Notes on a minibinder for a bacterial HD domain-containing protein

The starting design is a 63-residue minibinder with an arginine-rich first helix and two further helices rich in aromatic residues. It has no well-defined position on its target, a bacterial HD domain-containing protein. All structures and binding outcomes here are computed predictions, not observations.

Target sequence: MKQNKPTEQIEQGLIGLTRIKDQELKNDIIACWQRCWNESAWENLKDCPFNPHLSDVSLVEHVNCLTDLVLGAADSLEKHNPELKLDRQYLITGVLLHDVSKLVEIEPSDEGPIFSALNRQMPHATYGAMVAMAQGLSPKIANIILAHTKLTGATPDSPEAVLLHYLDYGMADVLRASRKLPLIMVGGSKFGK

Starting design: RRRRRFSASSWSEEEKDRVFLIFLRSFYEYARKYPKSTGGSSGVTFIRFYDLLYEVFLKLFSS

Each design is compared with the working design, the best so far. Changes are always to the binder.

The binder with serine 10 to arginine, in a loop, and phenylalanine 23 to lysine, in helix 2, is predicted to underperform the starting design. Neither version docks convincingly, so contacts cannot explain the difference. Both changes are dropped.

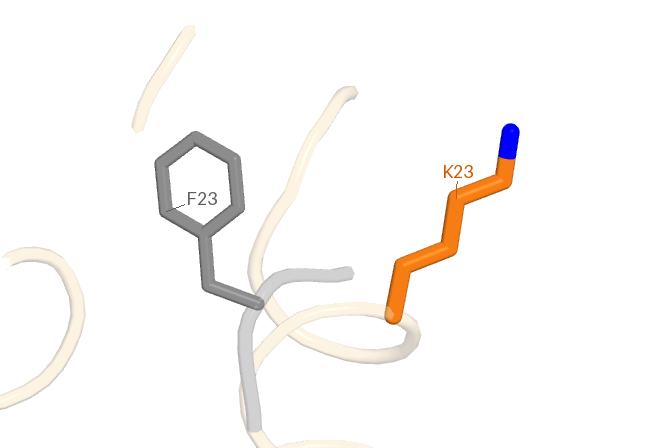
Phenylalanine 23 to lysine, with the old binder overlaid on the new pose, the old side chain gray and the new one orange; target residues, blue in these close-ups, are too distant to appear. Only one of the repeated predictions is pictured each time, with dashes for its possible hydrogen bonds; the text counts only contacts that most of the models share.

The binder bearing arginine 4 to leucine and tryptophan 11 to tyrosine is expected to stick to the target better than the starting design. A defined pose now appears. Leu4, in helix 1, nestles among target Leu25, Gln89, Tyr90, Lys140 and Ile141, and its backbone hydrogen-bonds to Ser138. Tyr11, in the following loop, hydrogen-bonds to Ser138 and rests against Pro139. Leucine plausibly suits this partly greasy patch better than arginine, though neither change is tested alone. This becomes the working design.

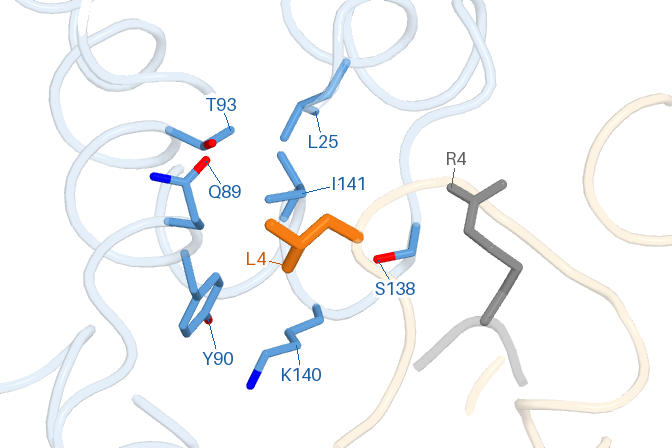
Arginine 4 to leucine near target Leu25, Tyr90, Ser138 and Ile141, with the old binder overlaid on the new pose.

With valine 44 to tyrosine and glutamate 55 to aspartate, the modelled grip is looser than before. Val44, in a loop, lies against target Leu118 and Tyr127, and Glu55, in helix 3, forms a salt bridge with Arg35. The variant has no reliable placement. Tyrosine may be too bulky, or aspartate too short to reach, and both are discarded.

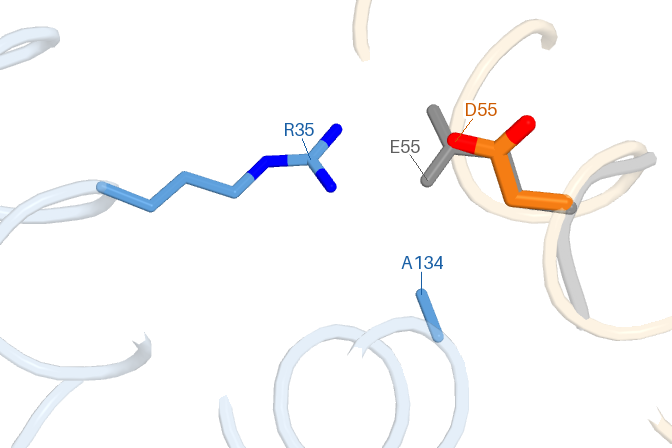
Glutamate 55 to aspartate, beside target Arg35 and Ala134.

The next change is phenylalanine 23 to valine, and the predicted verdict is strongly destabilizing for binding. Phe23 sits on a hydrophobic patch formed by the target's helical residues Ala129, Met130, Met133 and Leu146. With valine the docking becomes uncertain, suggesting that in this version of the binder the smaller side chain leaves too much of the patch uncovered. Phe23 stays.

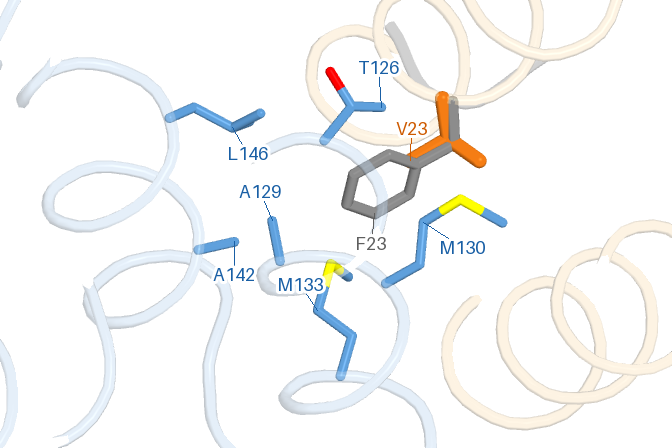
Phenylalanine 23 to valine, with target Ala129, Met130, Met133 and Leu146.

If phenylalanine 23 to tyrosine goes ahead, the working design is expected to remain by far the better binder. The ring survives, yet the defined pose is lost. The added hydroxyl probably finds neither room nor a partner among the target's methionines and Leu146.

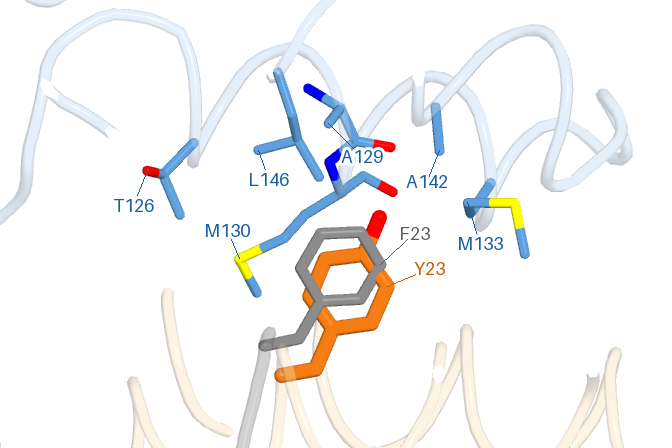
Phenylalanine 23 to tyrosine, with target Ala129, Met130, Met133 and Leu146.

The binder with leucine 60 to lysine is predicted to underperform the working design by a wide margin. Leu60, near the end of helix 3, leans on target Met133, whereas the lysine variant finds no settled position. A charge is likely a poor cover for this nonpolar spot, so leucine is retained.

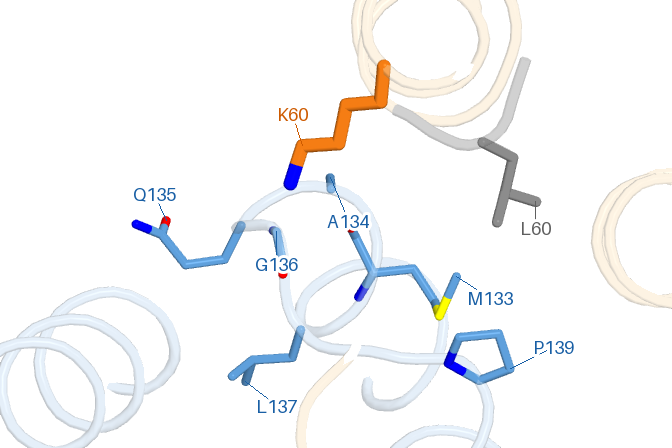
Leucine 60 to lysine near target Met133 and Pro139, with the variant overlaid on the earlier pose.

The binder bearing phenylalanine 23 to asparagine and glutamate 55 to tyrosine sticks far worse than the working design in the model. It gives up both the ring on the Met130 patch and the charge that pairs with target Arg35, and it no longer docks reliably. Either loss could be responsible, and neither change is kept.

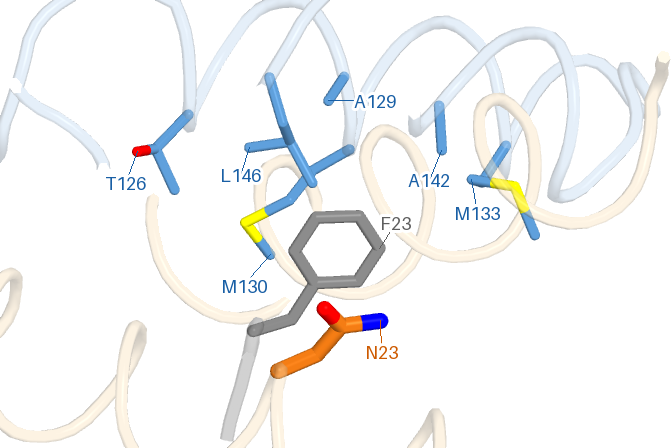
Phenylalanine 23 to asparagine near target Met130, Met133 and Leu146, with the variant overlaid on the earlier pose.

With phenylalanine 49 to tyrosine and leucine 60 to serine, the computed grip is much looser than before. In helix 3, Phe49 touches target Met122 and Met130, and Leu60 touches Met133. Both changes bring hydroxyls to these methionine contacts, which may be why the pose becomes uncertain, but their effects cannot be separated. The working design stands.

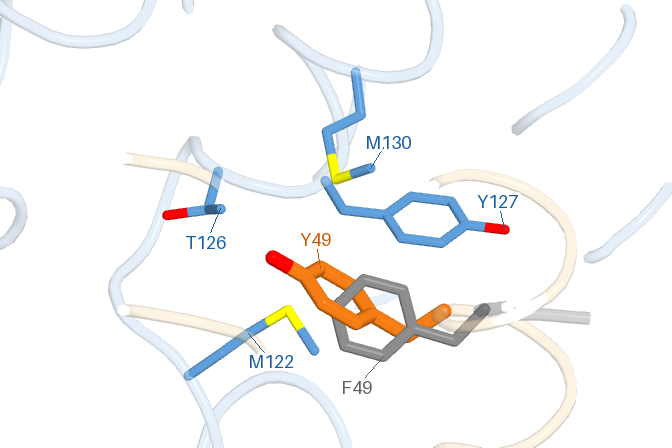
Phenylalanine 49 to tyrosine, with target Met122, Thr126, Tyr127 and Met130.

The next change is phenylalanine 23 to asparagine alone, and the predicted verdict is strongly destabilizing. This substitution is enough to lose the pose even with Glu55 intact. An amide against target Met130, Met133 and Leu146 would presumably shed water without gaining hydrogen bonds in return. It is set aside.

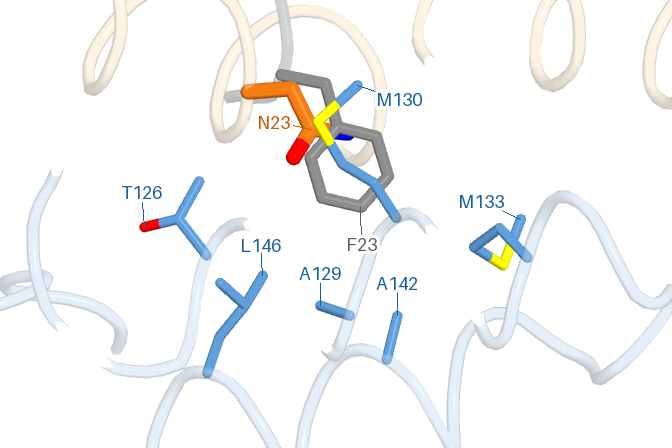
Phenylalanine 23 to asparagine, with target Ala129, Met130, Met133 and Leu146.

If serine 26 to asparagine goes ahead, the working design is predicted to be outperformed. Ser26, in helix 2, only grazes target Thr126. Asn26 reaches Pro123, Thr126 and Thr152, hydrogen-bonding to Thr126 and to the backbone of Thr152. Binder Arg48 also gains a salt bridge with target Glu39. The amide that fares badly one helical turn away has polar partners here, which likely explains the gain. Asn26 joins the working design.

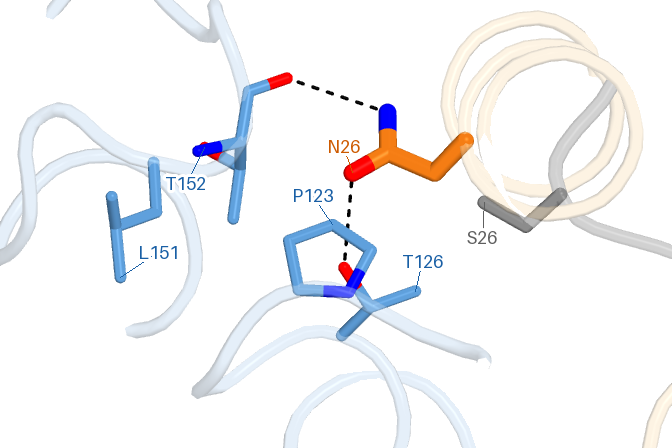
Serine 26 to asparagine, with target Pro123, Thr126, Leu151 and Thr152.

The binder with phenylalanine 23 to glutamate and tyrosine 30 to glutamine is expected to underperform the working design severely. Tyr30, in helix 2, rests on target Pro123 and hydrogen-bonds to the backbone of Leu151. The variant removes this ring, puts a charge where Phe23 meets the hydrophobic patch, and cannot be placed with confidence. Both changes plausibly hurt, and both are dropped.

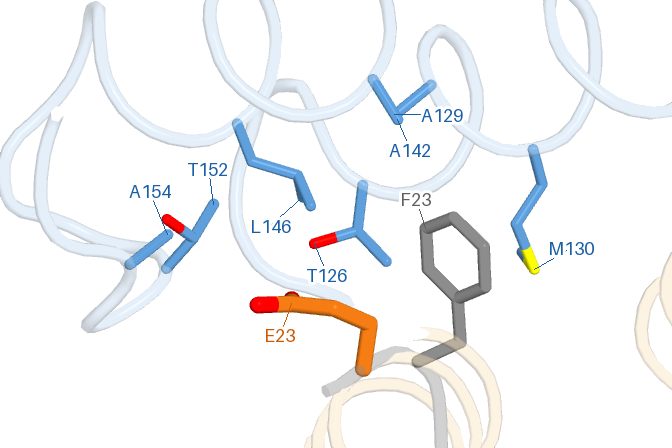
Phenylalanine 23 to glutamate near target Met130 and Leu146, with the variant overlaid on the earlier pose.

The binder bearing phenylalanine 49 to alanine is predicted to stick better than the working design. Ala49 gives up the ring's contacts with target Met122 and Met130 and only brushes Tyr127. The gains lie elsewhere: binder Tyr30 now meets target Leu118, and binder Lys33 lies against Gln121, with a hydrogen bond involving backbone. Removing bulk may let helix 2 settle more closely onto the target. Ala49 is carried forward.

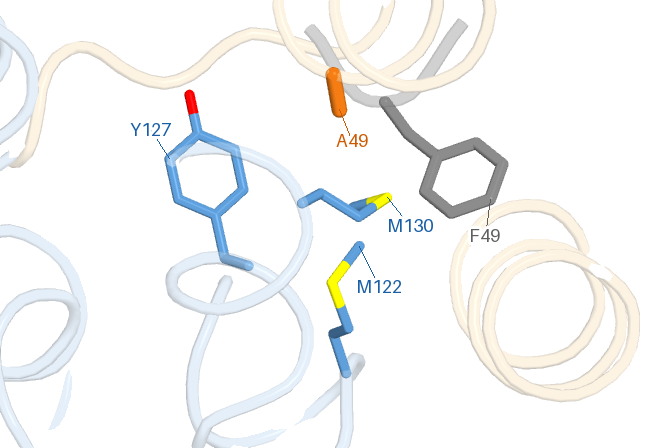
Phenylalanine 49 to alanine, with target Met122, Tyr127 and Met130.

With arginine 5 to tyrosine and isoleucine 22 to glutamate, the modelled grip is about as tight as before. In helix 1, Arg5 forms salt bridges with target Glu24 and Asp28. Tyr5 instead hydrogen-bonds to Asp28 and the backbone of Glu24 and Leu25, lying against these residues and Leu137. In helix 2, Ile22 touches target Leu146 and Ala154, while Glu22 keeps only Leu146. Binder Phe27 and Ala49 gain contact with Met122 and Tyr127 respectively, but Leu4 and Phe6 lose some of their hold. The trades appear to cancel, and the working design stays.

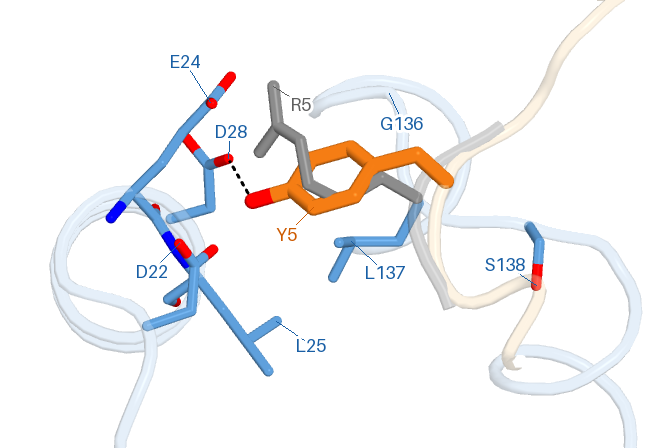
Arginine 5 to tyrosine, with target Glu24, Leu25, Asp28 and Leu137.

The next change is alanine 49 to glycine, and the predicted verdict is strongly destabilizing. Gly49 makes no lasting contact and the binder shifts. Binder Tyr30 loses target Leu118 and Met122, and Lys33 loses its hydrogen bond with Gln121. Alanine's light touch on Tyr127 hardly explains so large an effect, so glycine more likely loosens helix 3. Ala49 remains.

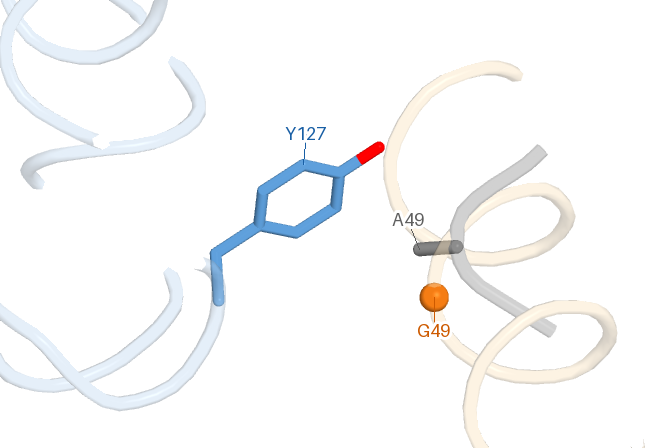
Alanine 49 to glycine, beside target Tyr127.

If phenylalanine 23 to valine and valine 56 to alanine go ahead together, the working design is expected to be outperformed. Val23 loses target Ala129 but keeps Met130, Met133 and Leu146. Ala56, in helix 3, keeps valine's contacts with Met130, Met133 and Ala134. Helix 1 rearranges: binder Arg5 gains a salt bridge with target Asp87, and Phe6 meets Leu25 and Gln89, while Leu4 leaves Gln89 and Tyr90 and Arg3 loses a hydrogen bond with Ser138.

Valine 23 is predicted to be very costly in the earlier design, so context matters. Shrinking both side chains may seat the helices more snugly, but Asn26 and Ala49 have also arrived since then, and the credit cannot be assigned. Both changes are kept.

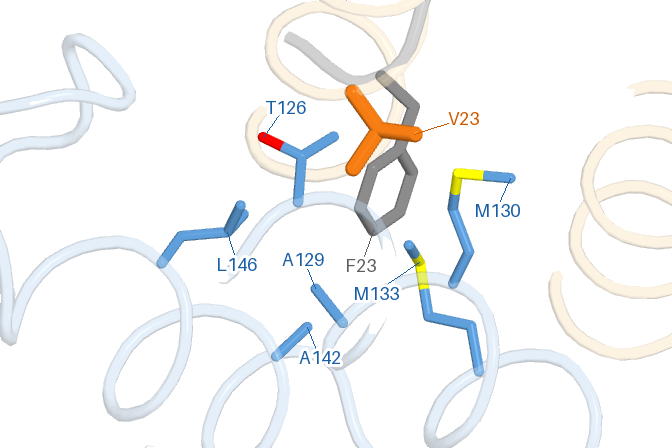
Phenylalanine 23 to valine, with target Ala129, Met130, Met133 and Leu146.

The binder with arginine 2 to phenylalanine is predicted to underperform the working design. Arg2, in helix 1, lies against target Asp22, whereas Phe2 meets Lys140. Binder Phe6 loses Leu25, Gln89 and its backbone hydrogen bond with Ser138. New contacts from Ile22 to target Leu146 and Leu52 to target Arg35 apparently do not compensate. Arg2 stays.

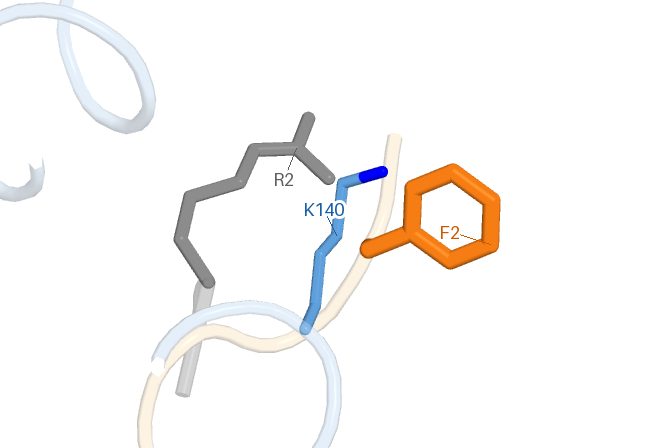
Arginine 2 to phenylalanine beside target Lys140, with the old binder overlaid on the new pose.

The best design overall carries Leu4, Tyr11, Val23, Asn26, Ala49 and Ala56. It has a confidently modelled interface and is predicted to bind far better than the start.

Final design: RRRLRFSASSYSEEEKDRVFLIVLRNFYEYARKYPKSTGGSSGVTFIRAYDLLYEAFLKLFSS

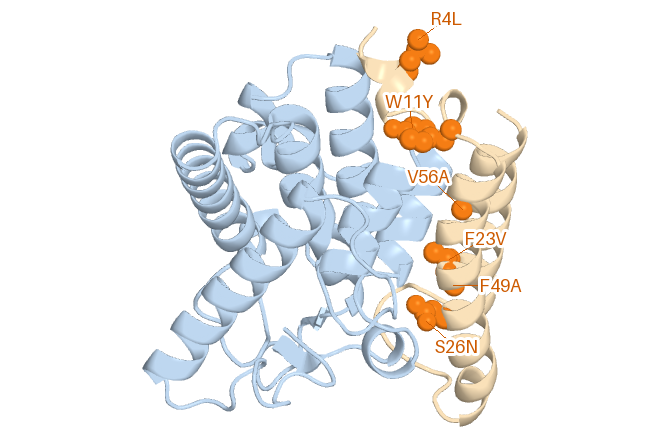
The final complex, with the target pale blue, the binder pale orange and the side chains that differ from the start as orange spheres.

The predictions favor nonpolar cover for target Met130, Met133, Ala134 and Leu146, supplied by binder Val19, Val23, Leu52 and Ala56, with Leu60 beside Pro139. Bigger is not always better: alanine is preferred to phenylalanine at position 49, and valine succeeds at position 23 only in the company of Asn26, Ala49 and Ala56. Binder Phe27, Tyr30 and Val44 extend this surface over target Leu118, Met122 and Tyr127.

Around that core, the favored design has asparagine at position 26 to hydrogen-bond with target Thr126 and Thr152, and glutamate at 55 facing Arg35. Binder Arg2, Arg3 and Arg5 face the acidic Asp22, Glu24, Asp28 and Asp87. Binder Phe6 covers the Leu25, Tyr90 and Ile141 patch that Leu4 first occupies, and Tyr11 rests by Ser138 and Pro139. The predictions argue against polar or charged side chains at positions 23 and 60, glycine at 49 and phenylalanine at 2.